# Mutating a minibinder against a bacterial glutaredoxin family protein

The target was a bacterial protein of the glutaredoxin family. Its binding site combined hydrophobic side chains with several positively charged arginines.

Target sequence: MQLQFILKLLHSGLMPDPRHVLLYTRKGCHLCEIVKESLVKLERRGLFRWQEVDVDADDQLRRQFTDEVPVVFIDGRKAFKYRMDEREFLRKLAI

Starting binder sequence: NIEDYEMIASVKEGNAEIELWANESGTDPVLLFFVEFDGEIFAVAFRMPLSKKQVKKLKKLMKKWVKELSKVKSEEELEEEFEEIGEELLELAQ

Here is the predicted structure of the unmutated complex.
């Protein structure tokens, strides 16, 4: 990624540590697919890692989220529900 | 995180935007750049301690930078502009 040179210009204390993003989803969820496509695209250029979590794989997750997916967490804080604007995601990731 | 910050300045020109965010103490500002071309959004963030006097100078530089960034048409040009911006930021922070 060509933006790596920008990271080299900034010493380690000038850039935030990589963020960890969790996407809670369920099978057959169209909105979940849209958010996943955004994360896949942004991962190529962004400074973050992400994981998808199937809420139906665990009874506690199923109760916690019910039918309210997708949900995006950034470093343990809920950031988006249902839809994710890419500019706002990048803003929340950076700050 | 964003909840502890507020946007204290924002400049836009065409496809480019620069936002300056400050925490409550004002000691750890974040400078956030957005540039959009070819249907994609590119974001770069710089985080550095700056005095209030340096922040005032930064706001003037943001106006200069957003005009320069609005003319970028490729990732190569974007890299060149951010290399220059990075040097100016380091000079400001001294």
């Amino acid at each position: 990624m060509q933006l790596q040179f920008i990271l080299k210009l900034l010493h380690s204390g000038l850039m935030p540590d990589p963020r960890h993003v969790l996407l809670y989803t369920r099978k057959g969820c169209h909105l979940c697919e849209i958010v996943k496509e955004s994360l896949v695209k942004l991962e190529r250029r962004g400074l973050f890692r992400w994981q998808e979590v199937d809420v139906d794989a665990d009874d506690q997750l199923r109760r916690q989220f019910t039918d309210e997916v997708p949900v995006v967490f950034i470093d343990g804080r809920k950031a988006f529900k249902y839809r994710m604007d890419e500019r706002e995601f990048l803003r929340k990731l950076a700050i | 995180n964003i909840e502890d910050y507020e946007m204290i300045a924002s400049v836009k020109e065409g496809n480019a935007e620069i936002e300056l965010w400050a925490n409550e103490s004002g000691t750890d500002p974040v400078l956030l750049f957005f540039v959009e071309f070819d249907g994609e959004i590119f974001a770069v963030a710089f985080r550095m301690p700056l005095s209030k006097k340096q922040v005032k100078k930064l706001k003037k530089l943001m106006k200069k930078w957003v005009k320069e960034l609005s003319k970028v048409k490729s990732e190569e040009e974007l890299e060149e502009e951010f290399e220059e911006i990075g040097e100016e930021l380091l000079e400001l922070a001294q």

The 94-residue minibinder began with its β-sheet against target Leu90, Arg91 and Ile95, while its glutamates formed salt bridges with target Arg45, Arg77, Arg87 and Arg91. All structures and binding outcomes here were computed, and none was measured. Each mutant was made from and compared with the reference, meaning the best design up to that point.

## Asn1→Ala/Glu19→Gln/Glu79→His

Asn1→Ala/Glu19→Gln/Glu79→His sharply decreased predicted affinity. On strand 2, neutral Gln19 lost the salt bridge to target Arg91. Binder positions 1 and 79 let go of target Arg77 and Gln2, respectively, and the binder shifted, detaching its Ile2 too. The missing charge pair was a plausible cause, though it was not tested alone.

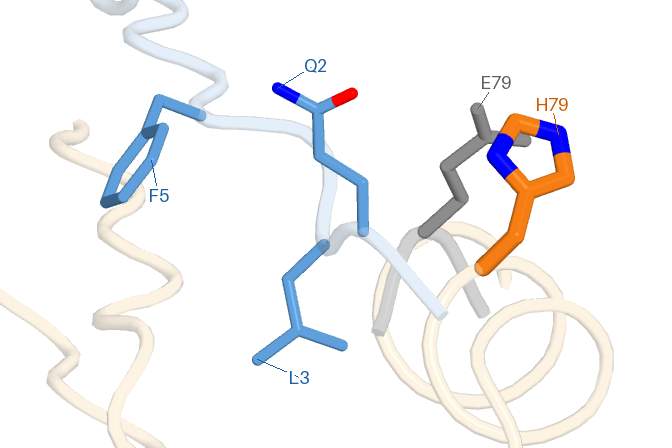
Glu79→His is shown with the old side chain in gray, the new one in orange, and target Gln2, Leu3 and Phe5 in blue. These views use one predicted model apiece and draw its polar contacts as dashes; only those that persist from model to model count as bonds in the text.

## Glu19→Asp/Phe46→Tyr

Predicted affinity fell steeply with Glu19→Asp/Phe46→Tyr. Binder Glu19 had paired with target Arg91, and Phe46 on strand 4 had grazed target Leu14. Aspartate shortens the reach of the charge and tyrosine adds a polar hydroxyl, but the mutant could not be placed reliably enough to judge either effect.

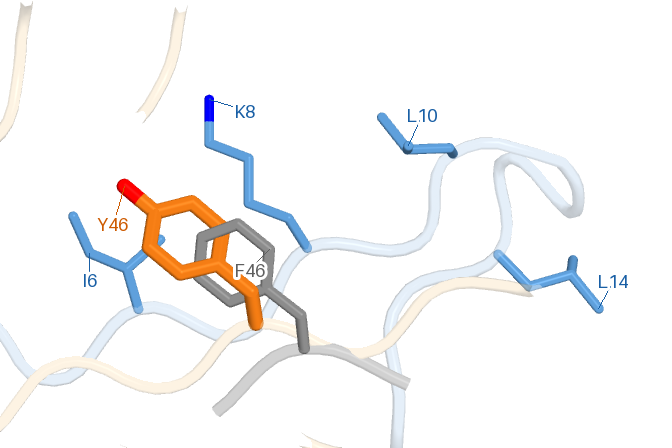
Phe46→Tyr is shown with target Ile6, Lys8, Leu10 and Leu14.

## Pro29→Val/Ala45→Pro

Pro29→Val/Ala45→Pro increased predicted affinity and became the reference. On strand 4, Ala45 had only brushed the target, whereas proline rested against target Pro16 and Ala94. Binder Val30 and Leu32 also reached target Ala94, although the binder's N-terminus lost contacts. Position 29 made no lasting contact in either form, so the compact proline ring at 45 seemed the likelier contributor.

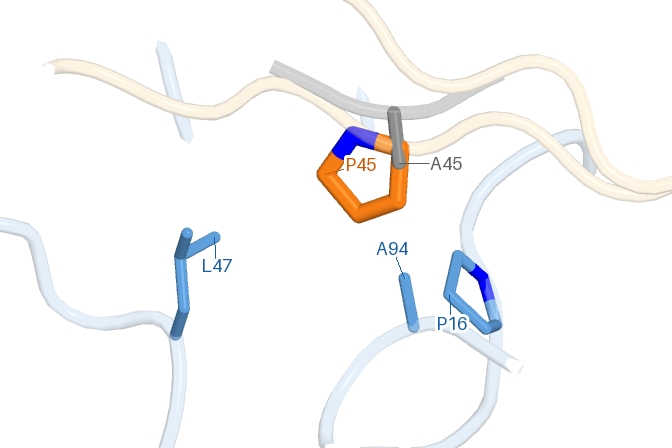
Ala45→Pro appears beside target Pro16, Leu47 and Ala94.

## Glu17→Trp/Val30→Tyr/Ile41→Gln

With Glu17→Trp/Val30→Tyr/Ile41→Gln, all in the sheet, predicted affinity decreased. Binder Trp17 gave up the salt bridge to target Arg87. Binder Tyr30 added contact with target Pro16, and Gln41 hydrogen-bonded to target Arg87 but lost the backbone bond to target Arg45. The new contacts may not have repaid the lost polar ones.

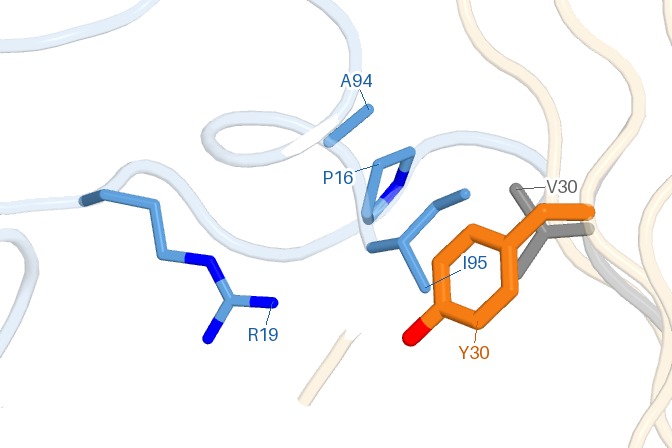
Val30→Tyr is drawn with target Pro16, Arg19, Ala94 and Ile95.

## Val44→Phe/Pro45→Leu/Leu90→Phe

Val44→Phe/Pro45→Leu/Leu90→Phe brought a large decrease in predicted affinity. Binder Leu45 lost target Pro16 and scarcely reached Ala94, and neither new phenylalanine held a contact. The binder moved, and its Phe46 left target Leu9 and Leu14, suggesting that the bulkier residues did not fit the previous arrangement.

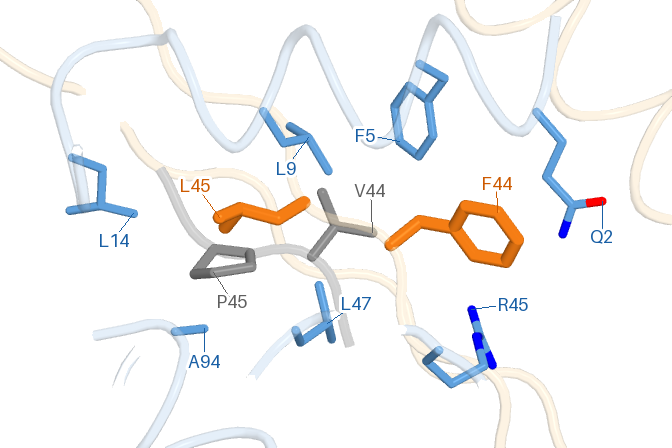
Pro45→Leu and Val44→Phe are shown with target residues including Phe5, Leu9, Leu14, Leu47 and Ala94.

## Ile41→Leu/Gly86→Leu/Ala93→Leu

Ile41→Leu/Gly86→Leu/Ala93→Leu raised predicted affinity and was carried forward. On helix 2, where glycine and alanine had offered little, Leu86 reached target Lys8, Leu9 and Ser12, and Leu93 met target Leu14. Binder Leu41 lost its backbone bond to target Arg45 but lay against Arg87 as well as Leu90. Burying more nonpolar surface probably helped.

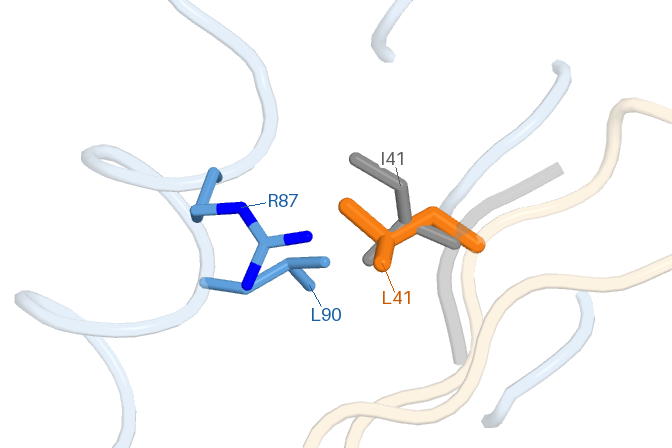
Ile41→Leu appears with target Arg87 and Leu90.

## Glu79→Leu/Leu90→Ala

The helix 2 pair Glu79→Leu/Leu90→Ala lowered predicted affinity. Binder Leu79 still touched target Phe5, but its nonpolar side chain could not hydrogen-bond to the backbone of target Gln2. Binder Ala90 no longer reached target Leu14. Either loss could have mattered.

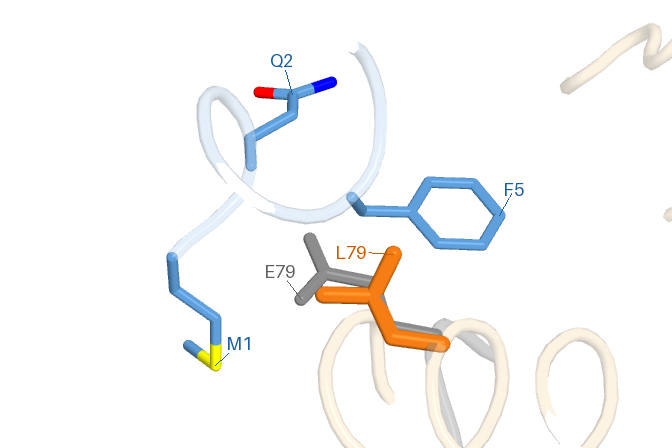
Glu79→Leu is drawn beside target Met1, Gln2 and Phe5.

## Ile2→Asn/Leu89→Phe

After Ile2→Asn/Leu89→Phe, predicted affinity decreased. Binder position 2 had little contact before or after. On helix 2, Phe89 touched target Leu14 as leucine had, but its neighbours Leu86 and Leu93 lost target Ser12 and Leu14, respectively. The larger ring may have disturbed how the helix sat.

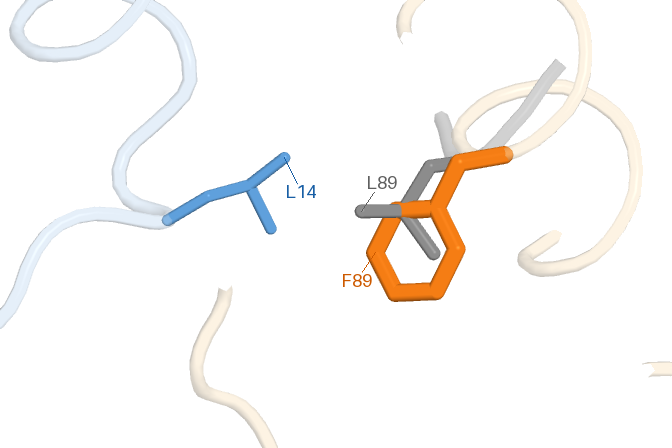
Leu89→Phe is shown next to target Leu14.

## Leu32→Ala/Ala43→Pro/Glu83→Asn

Leu32→Ala/Ala43→Pro/Glu83→Asn decreased predicted affinity. Binder Pro43 added target Leu47 to the existing contact with target Leu90. However, Ala32 on strand 3 gave up close packing against target Arg91 and Ala94, and Asn83 on helix 2 only skimmed target Phe5. These losses may have masked any benefit from the proline.

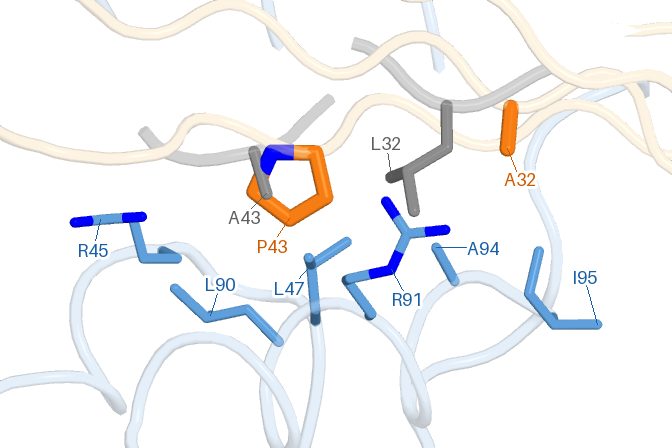
Ala43→Pro and Leu32→Ala appear with target Arg45, Leu47, Leu90, Arg91, Ala94 and Ile95.

## Tyr5→Met/Phe42→Ile/Met48→Val

Tyr5→Met/Phe42→Ile/Met48→Val left predicted affinity essentially unchanged, and the reference stayed. Binder Met5 and Ile42 preserved the contacts with target Ile95 and Arg45, while position 48 lost only a glancing touch on target Leu14. Aromatic rings appeared dispensable at 5 and 42.

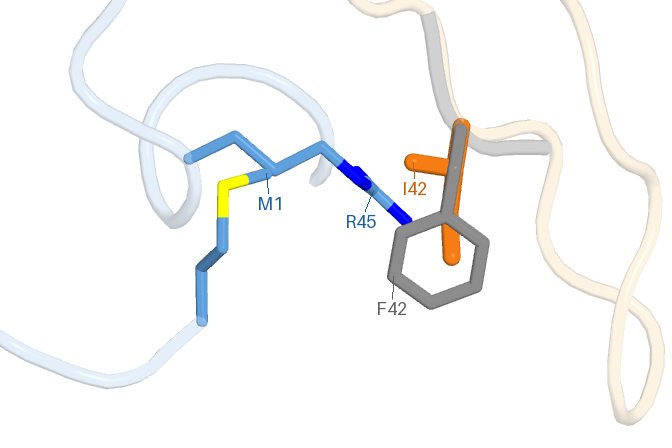
Phe42→Ile is drawn with target Met1 and Arg45.

## Ala43→Tyr/Phe46→Val/Leu86→Phe

For Ala43→Tyr/Phe46→Val/Leu86→Phe, predicted affinity went down. Binder Tyr43 gained target Leu47 and a hydrogen bond to the backbone of target Leu90, and Phe86 kept leucine's partners. Yet the smaller Val46 lost target Leu14, and the sheet loosened around target Arg91 and Ala94, which perhaps outweighed the gains.

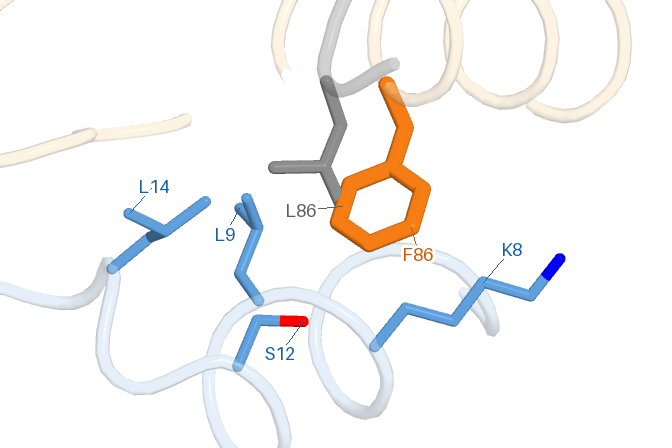
Leu86→Phe is shown with target Lys8, Leu9, Ser12 and Leu14.

## Ala43→Leu/Pro45→Phe/Phe46→Gln

Ala43→Leu/Pro45→Phe/Phe46→Gln, all on strand 4, greatly decreased predicted affinity. Binder Pro45 had nestled among target Met15, Pro16, Leu47 and Ala94, and phenylalanine retained only Ala94. Binder Leu43 stayed on target Leu90, while Gln46 left target Leu9 and Leu14 for Leu10. The binder shifted and broke the backbone hydrogen bond between its Arg47 and target Leu14, consistent with limited room at position 45.

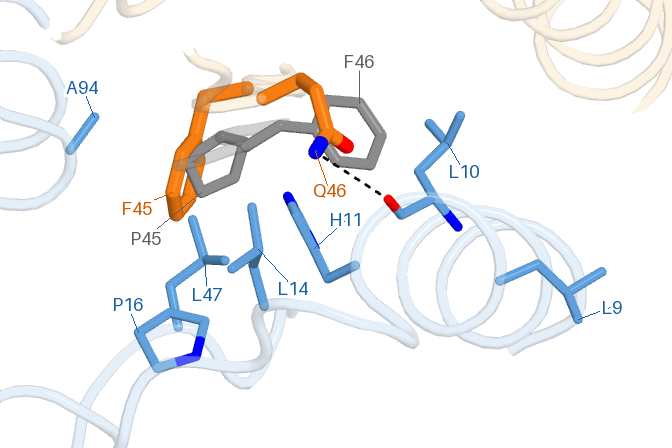
Pro45→Phe and Phe46→Gln appear with target residues including Leu9, Leu10, Leu14, Pro16 and Ala94.

## Tyr5→Met/Leu32→Tyr/Leu41→Ala

With Tyr5→Met/Leu32→Tyr/Leu41→Ala, predicted affinity dropped sharply, and no dependable binding arrangement emerged. Binder Leu32 had covered target Arg91 and Ala94, and binder Leu41 had covered target Arg87 and Leu90. Since Met5 had been tolerated earlier, crowding at 32 or a gap at 41 seemed likelier causes.

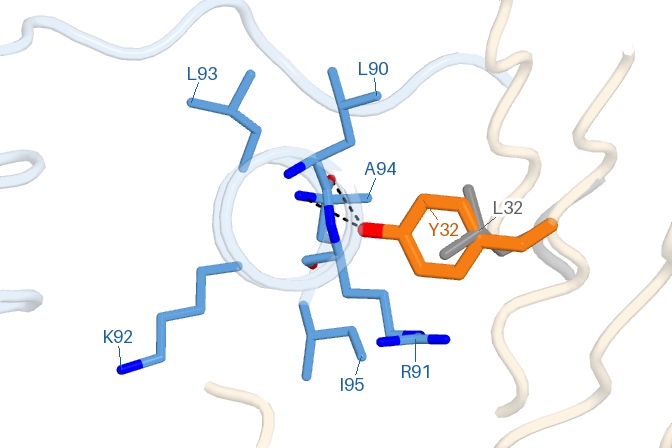
Leu32→Tyr is drawn with target Leu90 through Ile95.

## Ile18→Val/Ala43→Pro/Leu90→Lys

Ile18→Val/Ala43→Pro/Leu90→Lys increased predicted affinity, giving a new reference. Binder Pro43 touched target Arg45 and Leu47 in addition to Leu90, and the binder's N-terminus returned to target Arg77, Arg91 and Ile95. Binder Val18 stayed out of contact, and Lys90 released target Leu14. The proline offered the most direct explanation, although its earlier appearance showed that it did not guarantee a gain.

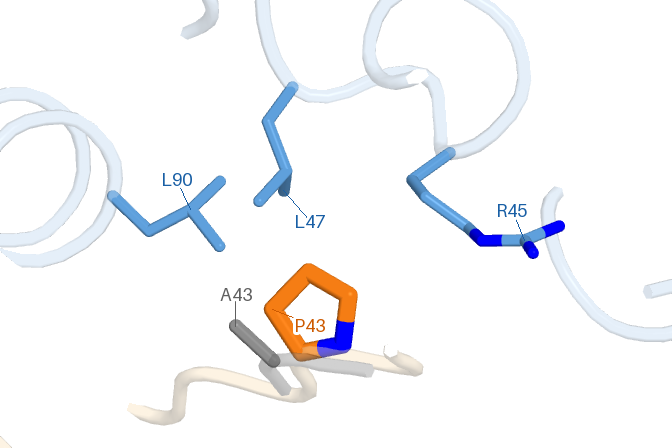
Ala43→Pro is shown beside target Arg45, Leu47 and Leu90.

## Leu32→Asp/Glu36→Gln/Glu79→Asn

Leu32→Asp/Glu36→Gln/Glu79→Asn held predicted affinity about level and was not kept. Binder Asp32 loosened from target Arg91 and Ala94, while position 36 had little contact to lose. Binder Asn79 hydrogen-bonded to the target backbone at Gln4 and Phe5 instead of Gln2. New packing elsewhere, against target Phe5 and Arg91, may have compensated for the missing leucine.

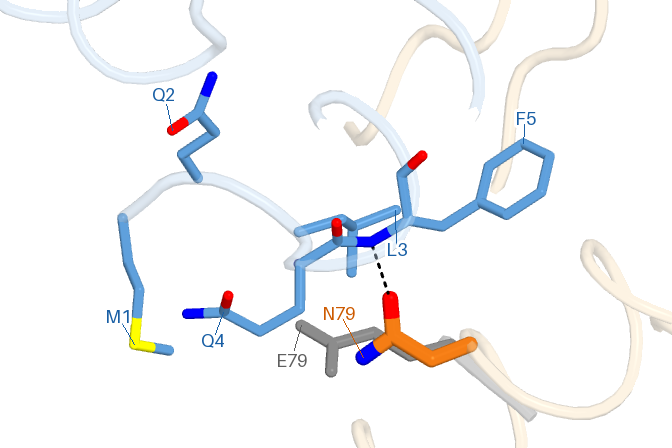
Glu79→Asn appears with target Met1 through Phe5.

## Ile2→Thr/Glu3→His/Phe34→Leu

Ile2→Thr/Glu3→His/Phe34→Leu produced a decrease in predicted affinity. In the binder's N-terminal loop, Thr2 lost target Arg91 and Lys92, and His3 lost the salt bridge to target Arg77. On strand 3, Leu34 kept target Leu90 but not Arg87 or Arg91. Each mutation removed an arginine contact, so all could have contributed.

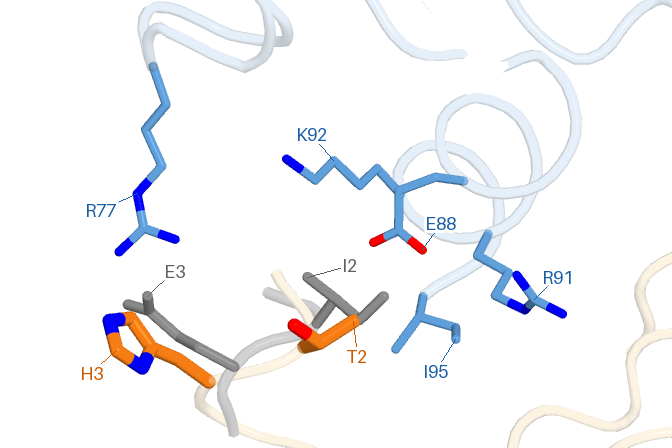
Ile2→Thr and Glu3→His are drawn with target Arg77, Glu88, Arg91, Lys92 and Ile95.

## Phe46→Tyr/Arg47→Trp/Glu75→Trp

Phe46→Tyr/Arg47→Trp/Glu75→Trp reduced predicted affinity. The binder shifted, and its Tyr46 moved from target Leu9 and Leu14 to Ser12 and Gly13. Binder Trp47 removed a positive charge near target Arg19 but forfeited hydrogen bonds to the target backbone at Leu14, Ala94 and Ile95. Binder Trp75 traded a bond to target Met1 for packing against Ile6. The lost bonds had probably helped position the binder.

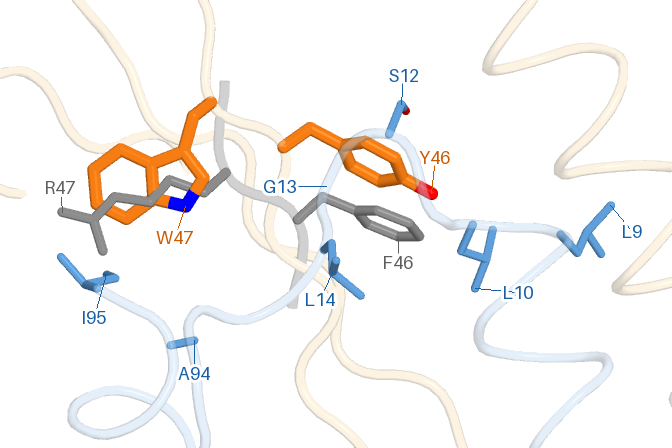
Arg47→Trp and Phe46→Tyr are shown with target residues including Leu9, Ser12, Gly13, Leu14, Ala94 and Ile95.

## Ile18→Val/Pro29→Val/Ile41→Leu/Ala43→Pro/Ala45→Pro/Gly86→Leu/Leu90→Lys/Ala93→Leu

The best design overall carried these eight mutations, and its predicted affinity was far above that of the start, with a confidently modelled interface.

Final binder sequence: NIEDYEMIASVKEGNAEVELWANESGTDVVLLFFVEFDGELFPVPFRMPLSKKQVKKLKKLMKKWVKELSKVKSEEELEEEFEEILEELKELLQ

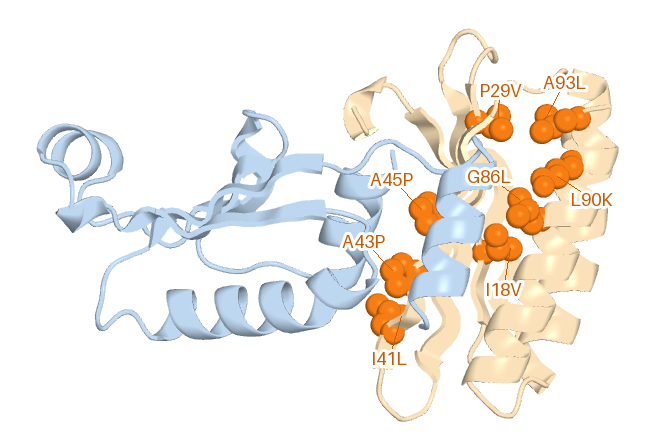
The whole final complex is shown with the target in pale blue, the binder in pale orange and the side chains that differ from the start as orange spheres.

## What the predictions favored for this target

Because mutations always came in groups, preferences at single positions remained inferences. On binder strand 4, the predictions favored leucine at 41, compact prolines at 43 and 45, and phenylalanine at 46 against target Leu9 and Leu14. Binder Arg47 supplied hydrogen bonds to the target backbone. On helix 2, they favored leucines at 86, 89 and 93 around target Ser12 and Leu14, and a side chain at 79, glutamate or asparagine, that could bond to the target's N-terminal backbone.

The target's arginines called for both charge pairing and packing. Binder Glu3, Glu17, Glu19 and Glu40 paired with target Arg77, Arg87, Arg91 and Arg45, respectively, while binder Ile2 and Phe34 lay against target Arg91.

The predictions argued against replacing binder Glu19 or Phe46, putting bulky residues at 43 or 45, and trading salt bridges or hydrogen bonds for tryptophans. Binder positions 5, 42 and 48 accepted other hydrophobic residues, and 90 accepted lysine. Position 32 stayed unresolved: aspartate was tolerated, whereas alanine and tyrosine appeared only in mutants with decreased predicted affinity.